Q: The target is a RidA family protein, with this sequence: MTITRYQPGKRLAAAVKHNNTLYLSGQVANDAKGTVEAQTKDILDQIDALLKEAGTDKSKVLMVNIYLPSMADFAAMNGAYDAWVDKNNLPARATIEARLADPNLRVEISAIAALD

The starting minibinder is: DAEFERSVLILLEEFKKAKLEKLSDGSFMLTMPLSDKIKDIIAEFEARTVKRAVQNAVYLLLAGGDEGYKIIAVYTTEDGLFKVHFARLPQ

Computed backbone of the complex, before any changes:
Amino acid sequence: MTITRYQPGKRLAAAVKHNNTLYLSGQVANDAKGTVEAQTKDILDQIDALLKEAGTDKSKVLMVNIYLPSMADFAAMNGAYDAWVDKNNLPARATIEARLADPNLRVEISAIAALD
Amino acid sequence: DAEFERSVLILLEEFKKAKLEKLSDGSFMLTMPLSDKIKDIIAEFEARTVKRAVQNAVYLLLAGGDEGYKIIAVYTTEDGLFKVHFARLPQ
């Protein structure tokens, strides 16, 4: 099966498709000055765009990994996440505490999705 | 930036040689080999900068007349192709 690399760059591709599975890289907010809620929504909009670029959608998300520098932000992150998630097609999920590459980043999300 | 502008011109020359297909939904696909020149551009820039260079090269390829084009996808395949999927925006 052919590997397809969406939005390739010098160190990583934003998404990699192999067989019927799409692997999304960790997404962070375009504007690191926003609230946890705003950063989470920005990330989820980016994930939606990558899913669409690869020909799938959030009803096909299988796994979501969420990384928060502080678990104090868990409820605020979930507020934005719950507004986004397809409630008829819930993905598997893990949320852990982890220091991110920039101190202003409050959330990072990676995902794995199915294709048609 | 001179390196970005040079990259746009390199992509434009690659796009002029690419296979251009009109798809059944009215969108377009450019298909070309993943040449060393394209690999060098990918290796130099962040993904969003590569995408922006592709947008500029598509704009120049179409002579800038109708600026209502949107890049749908930019991707590479394991069998060595570089592909650009784009559509004309509604008028």

Every structure and every effect on binding here is computed, not measured.

The first round is A73H, in the binder's third strand. The starting design has no reliable placement on the target, so the alanine has no contacts to cite. Does the mutation raise, lower, or preserve predicted binding?

A: Lowers it. The histidine variant is not reliably placed either, so contacts offer no explanation. The starting design remains the parent sequence, the one each new mutation is made on.

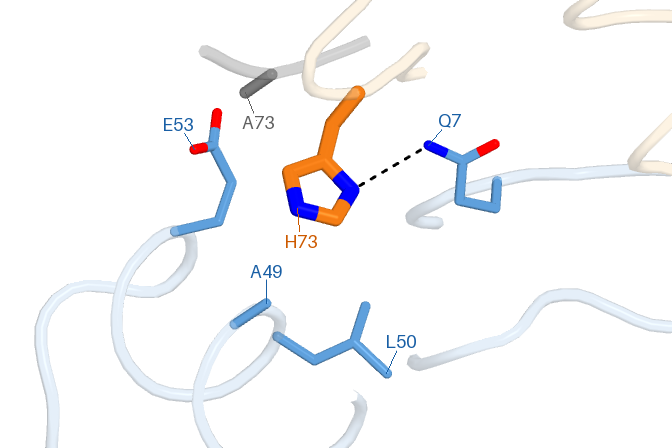
A73H near target Q7, L50 and E53, with the old side chain gray, the new one orange and target residues blue. These views use one predicted model apiece and draw its polar contacts as dashes; the description keeps to bonds found in a majority of the models.

Q: I42E+F45W+Y75V changes the binder's second helix, a loop and the third strand, none with established contacts. Is predicted binding weaker or stronger?

A: Weaker. There is still no trustworthy pose, and the three effects cannot be separated.

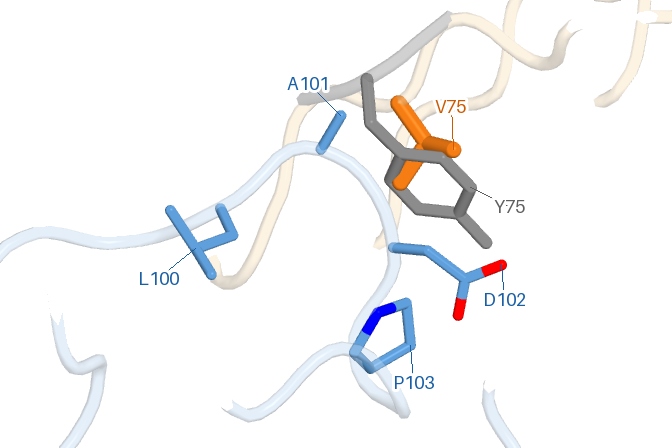
Y75V near target L100, A101, D102 and P103, with the old binder laid onto the new pose.

Q: D79E lengthens an acidic loop residue with no known partner. Is modelled binding tightened or loosened?

A: Seemingly neither. The glutamate only grazes target T2, probably too lightly to matter, and is not kept.

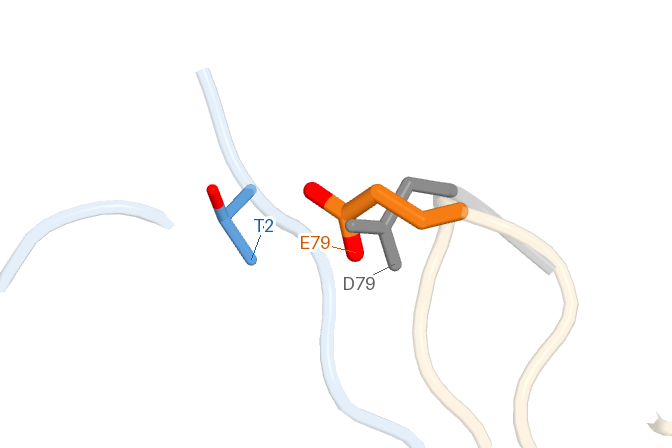
D79E beside target T2.

Q: I42Q+F45A+D79Q alters the second helix and two loop positions, again without defined contacts. Is predicted binding increased, decreased, or unchanged?

A: Decreased. No dependable pose emerges. Losing two large hydrophobic side chains might unsettle the binder's fold, but that is conjecture.

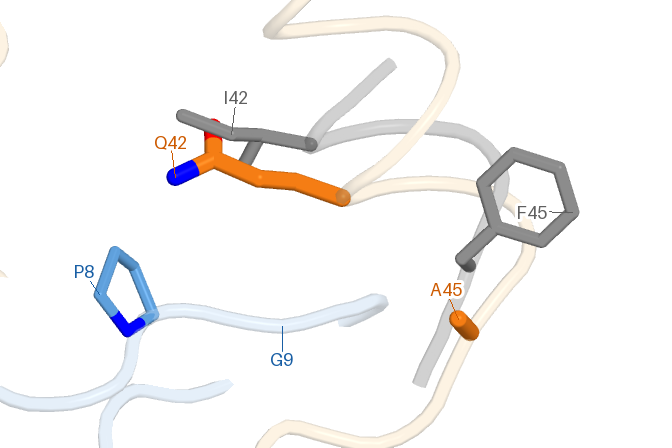
I42Q and F45A near target P8 and G9.

Q: E78D shortens a loop residue just past the third strand, its contacts likewise undefined. Is this variant predicted to be a stronger binder?

A: Yes, stronger, and it becomes the parent sequence. Binder D78 rests against target T2 and I3, and hydrogen-bonds to the I3 backbone through both its own backbone and its side chain. The charge is unchanged, so the likely advantage is reach: one methylene fewer may put the carboxylate just where that backbone can meet it.

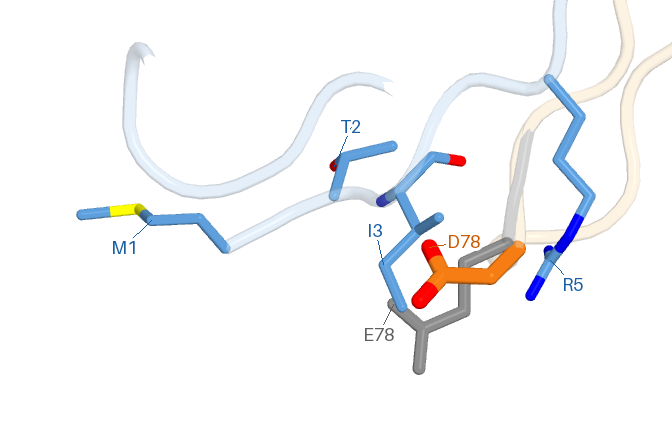
E78D with target M1, T2, I3 and R5.

Q: Consider E44D in the second helix, where the glutamate brushes target K10. Does it raise, lower, or preserve computed binding?

A: Preserves it. The aspartate makes no lasting target contact, suggesting that the brush with the lysine is worth little. The parent sequence stands.

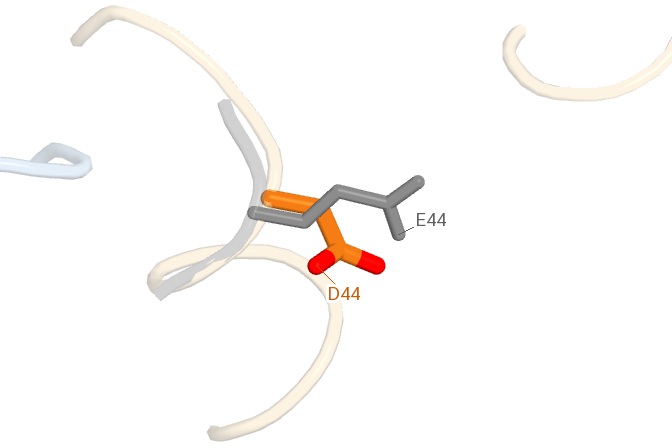
E44D, with no target residue near enough to draw.

Q: Binder L62, in the third helix, has no consistent contact with the target. Weaker or stronger in the prediction: the binder with L62M?

A: Neither. Methionine also stays clear of the target, and the exchange of similar hydrophobic residues appears harmless. It is not carried forward.

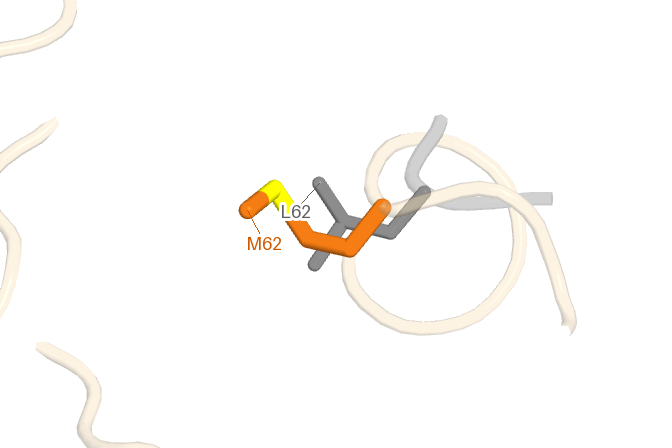
L62M, with no target residue close enough to show.

Q: Binder loop residue E46 lightly touches target G9 and K10. With E46A, is modelled binding tightened or loosened?

A: Seemingly neither. Alanine skims the same two residues, so the carboxylate apparently adds little in this parent sequence, which keeps its glutamate.

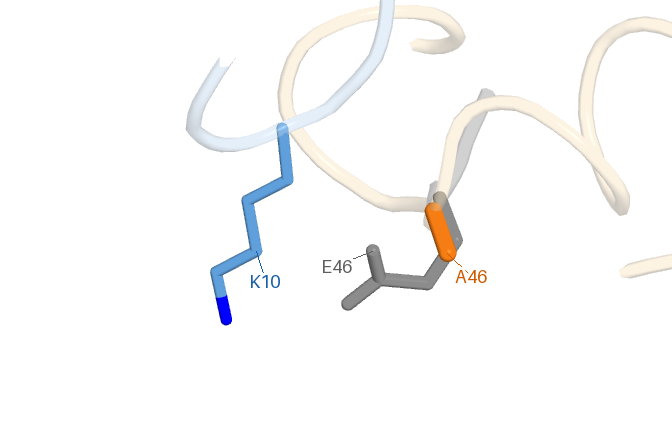
E46A beside target K10.

Q: Binder T76, in the third strand, shares a backbone hydrogen bond with target R5. Classify the predicted effect of T76W on binding: increased, decreased, or unchanged?

A: Decreased, and the binder loses its well-defined placement. Threonine is compact and suits a strand, whereas a bulky indole may keep the two backbones from lining up.

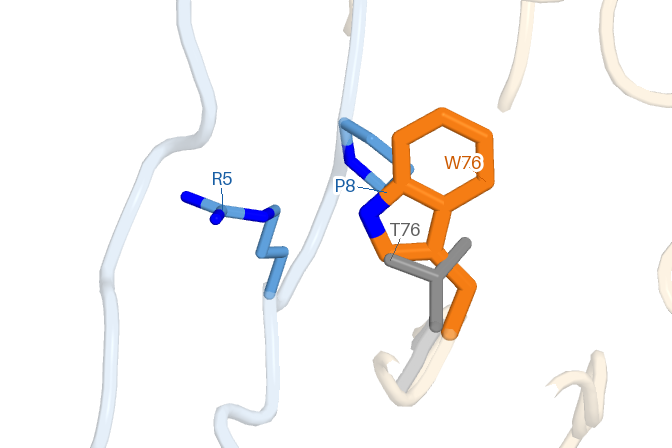
T76W near target R5 and P8.

Q: In that strand, binder A73 lies against target Y6 and E53, and the backbone of binder V74 hydrogen-bonds to target E53 and the Q7 backbone. Binder D79 grazes target T2. Is A73Q+V74R+D79N expected to bind more strongly?

A: No, about as well, so it is not adopted. The glutamine keeps alanine's contacts and reaches target Q7, bonding to its backbone. The arginine retains the backbone pairing, leans on target Q7 and P8, and bonds to the P8 backbone, while the asparagine still only grazes T2. Binder H85 gains a hydrogen bond to target E53, and binder A47 stops pressing on target Q7. The added polar contacts may merely repay the cost of shedding water.

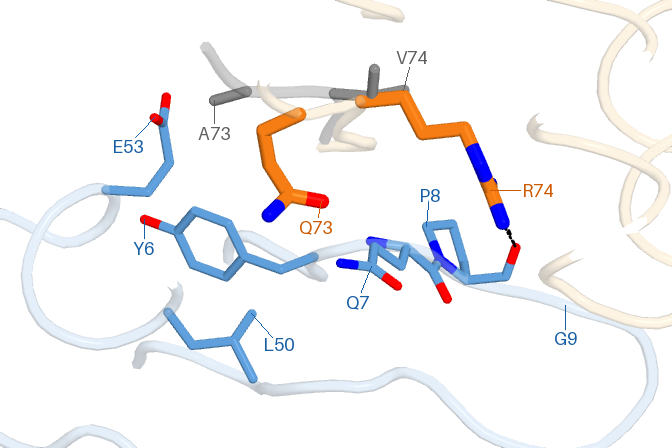
V74R and A73Q with target Y6, Q7, P8 and E53.

Q: Consider V74L+Y75D+T77H, all in the third strand. The valine's backbone bonds to target Q7 and E53, the tyrosine sits against target T4 and Y6, and the threonine against target T2. Does this raise, lower, or preserve predicted binding?

A: Lowers it, leaving no reliable pose. A short, charged aspartate is plausibly a poor substitute for a ring lying on target Y6, though any of the three could be responsible.

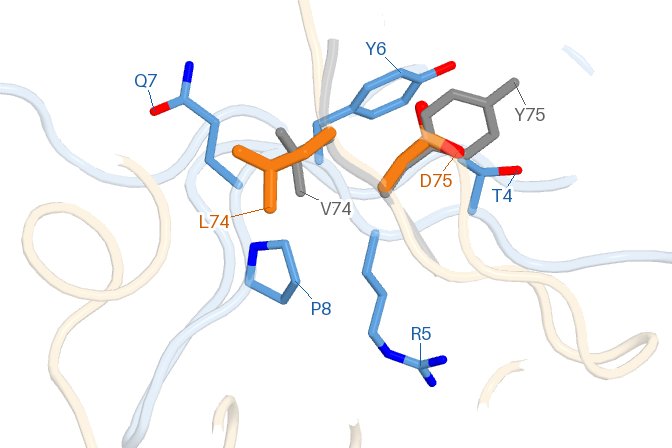
V74L and Y75D along target T4 to P8.

Q: Binder R48, in the third helix, makes only faint contact with target N30. Weaker or stronger: the binder with R48K?

A: Much stronger in the prediction, and this is the new parent sequence. The lysine itself hardly meets N30, and the changes lie elsewhere. The backbones of binder I72 and V74 gain hydrogen bonds to the side chain of target Q7, and binder T77 settles against target T4. Binder A47 loses its packing with target Q7, and binder V74 its bond to target E53. The smaller cation may let the strand seat better, but its own contacts do not explain so large a gain.

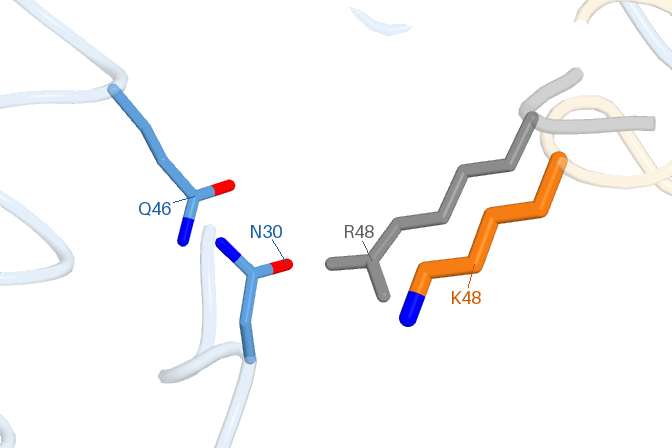
R48K near target N30 and Q46.

Q: Binder A73 now rests on target E53. With A73Q alone, is modelled binding tightened or loosened?

A: Loosened, by the look of it. Glutamine contacts target Y6, Q7 and E53 and bonds to the Q7 backbone, and binder A47 returns to target Q7. However, the contacts just gained by binder I72, V74 and T77 disappear. In this setting, the local gain may come at the expense of the strand's overall fit.

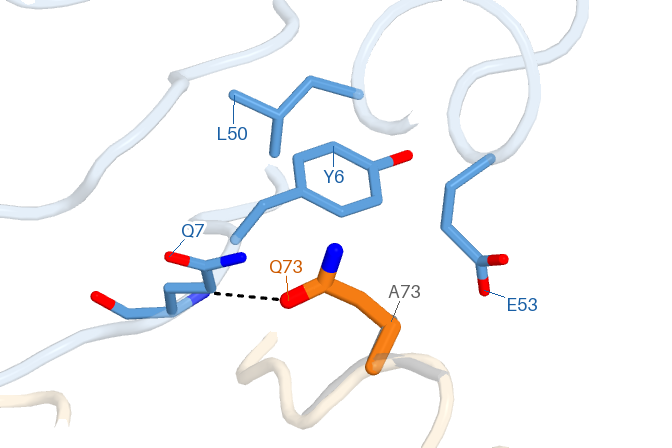
A73Q with target Y6, Q7, L50 and E53.

Q: Binder loop residue F45 hydrogen-bonds to target K10, backbone to backbone. With F45S, is computed binding increased, decreased, or unchanged?

A: Decreased, and sharply. Serine keeps that bond, and binder A47, K48 and A73 gain contacts with target Q7, N30 and Y6, respectively. The recent gains at binder I72, V74 and T77 vanish again. These shifts hardly account for the size of the drop; perhaps the phenyl ring braces the loop from within the binder.

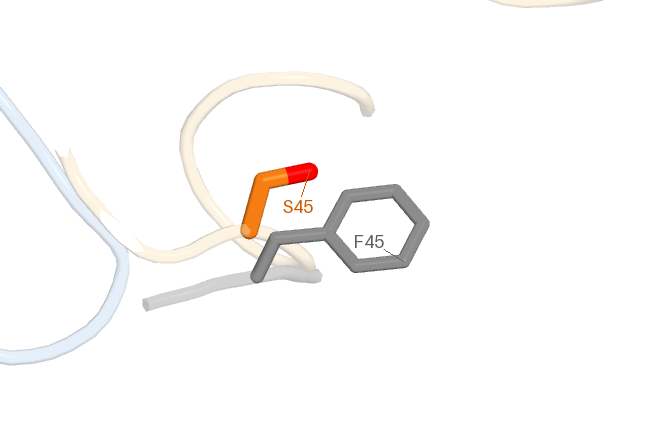
F45S, with no target residue near enough to draw.

Q: Binder A47, in the third helix, skims target Q7, P8 and G9. Binder A73 touches target E53, and binder Y75 lies on target T4 and Y6. Is the A47G+A73Q+Y75M variant a stronger binder?

A: Yes, it is predicted to be stronger, and becomes the parent sequence. Glycine skims the same residues, glutamine again engages target Y6, Q7 and E53, and methionine spans target T4, Y6 and E53. Binder K48 gains a hydrogen bond to target N30, while binder I72 and V74 lose theirs to the target's Q7 side chain. Since A73Q alone is unfavorable, one or both companions apparently make the difference. Flexible methionine or tiny glycine might give the glutamine room.

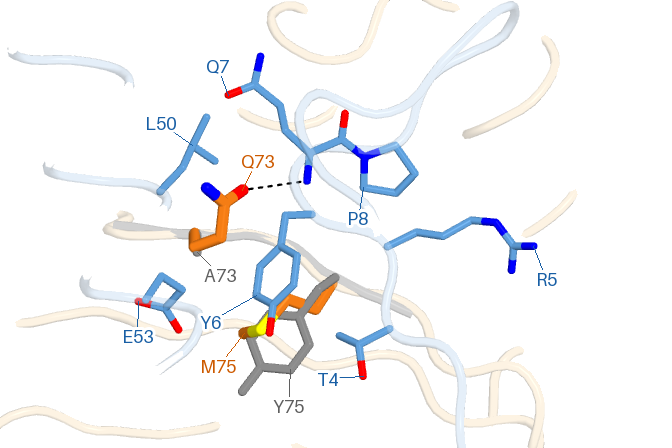
Y75M and A73Q with target T4, Y6, Q7 and E53.

Q: Consider I42V+E44D+D78G. The isoleucine nestles against target P8 and G9 and shares a backbone bond with target K10, the glutamate brushes that lysine, and the aspartate holds target T2 and I3. Does this raise, lower, or preserve predicted binding?

A: Lowers it. Binder V42 and D44 keep their predecessors' contacts, but G78 retains only the backbone pairing with target I3, and binder T77 slips off target T2. Losing the D78 side chain is the likeliest cause, although this round does not isolate it.

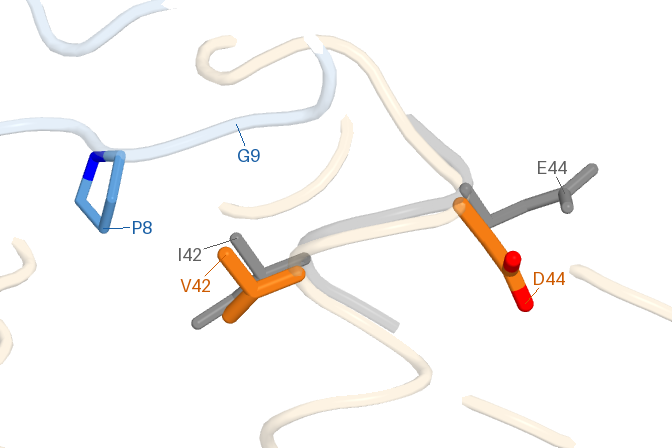
I42V and E44D near target P8 and G9.

Q: In G47M+Q73R+D78A, the outgoing glycine skims target Q7 to G9, the glutamine engages target Y6, Q7 and E53, and the aspartate holds target T2 and I3. Is modelled binding weaker or stronger?

A: Far weaker, with no credible pose left. Larger side chains may crowd the area around target Q7 while alanine gives up a hydrogen bond to target I3, but their shares are unknown.

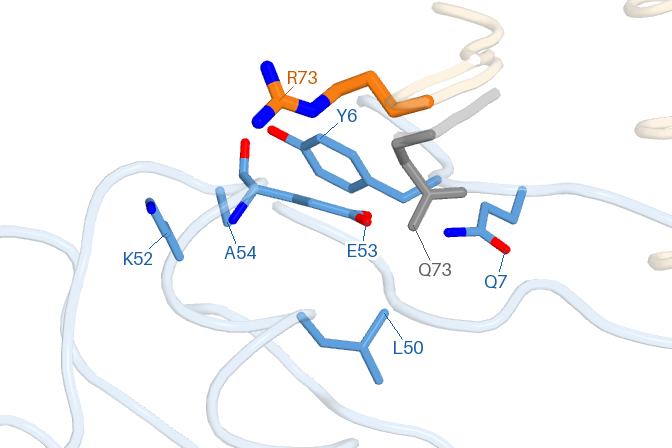
Q73R near target Y6, Q7, L50 and E53.

Q: Binder I42 sits on target P8 and G9, binder E46 now forms salt bridges with target K10 and R11, and binder D78 bonds to target I3. With I42T+E46Y+D78M, is predicted binding tightened or loosened?

A: Greatly loosened, by the look of it, and the placement becomes uncertain. Tyrosine cannot form those salt bridges, methionine cannot match aspartate's hydrogen bonding, and threonine offers less hydrophobic surface. Any of these could contribute.

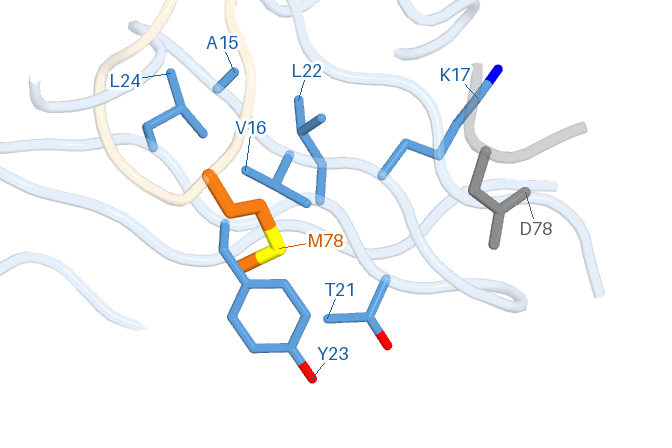
D78M, with the variant laid onto the earlier design's pose, near target A15 to K17 and T21 to L24.

Q: Which design comes out best overall?

A: The one carrying A47G+R48K+A73Q+Y75M+E78D. Its interface is confidently modelled, and it is predicted to bind far better than the start. Its sequence is: DAEFERSVLILLEEFKKAKLEKLSDGSFMLTMPLSDKIKDIIAEFEGKTVKRAVQNAVYLLLAGGDEGYKIIQVMTTDDGLFKVHFARLPQ

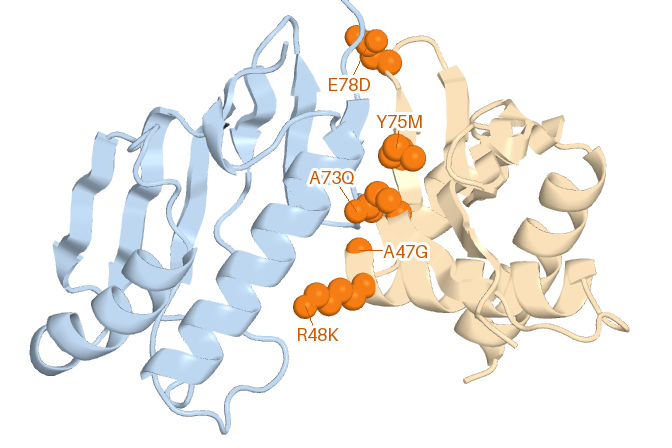
The whole final complex, with the target pale blue, the binder pale orange and side chains that differ from the start as orange spheres.

Q: What does this target want from a binder?

A: The predictions favor backbone pairing along the target's N-terminal stretch: binder V74, T76 and D78 with target Q7, R5 and I3, and binder I42 and F45 with target K10.

The clearest side-chain preferences on the binder are aspartate over glutamate at 78, lysine over arginine at 48, and phenylalanine over serine at 45. Hydrophobic binder residues cover target P8 and G9 from position 42, and target T4 and Y6 from position 75, while compact binder T77 fits against target T2 and T4. Polar Q73 and H85 on the binder meet target E53, though the glutamine is favored only in the combination with G47 and M75. Acidic binder E46 complements target K10 and R11, even if it is dispensable in an earlier parent sequence.

The predictions argue against tryptophan at binder position 76 and, less directly, against aspartate at 75 or giving up D78. They also caution against judging a mutation by its own new contacts, since the fit elsewhere can shift with it.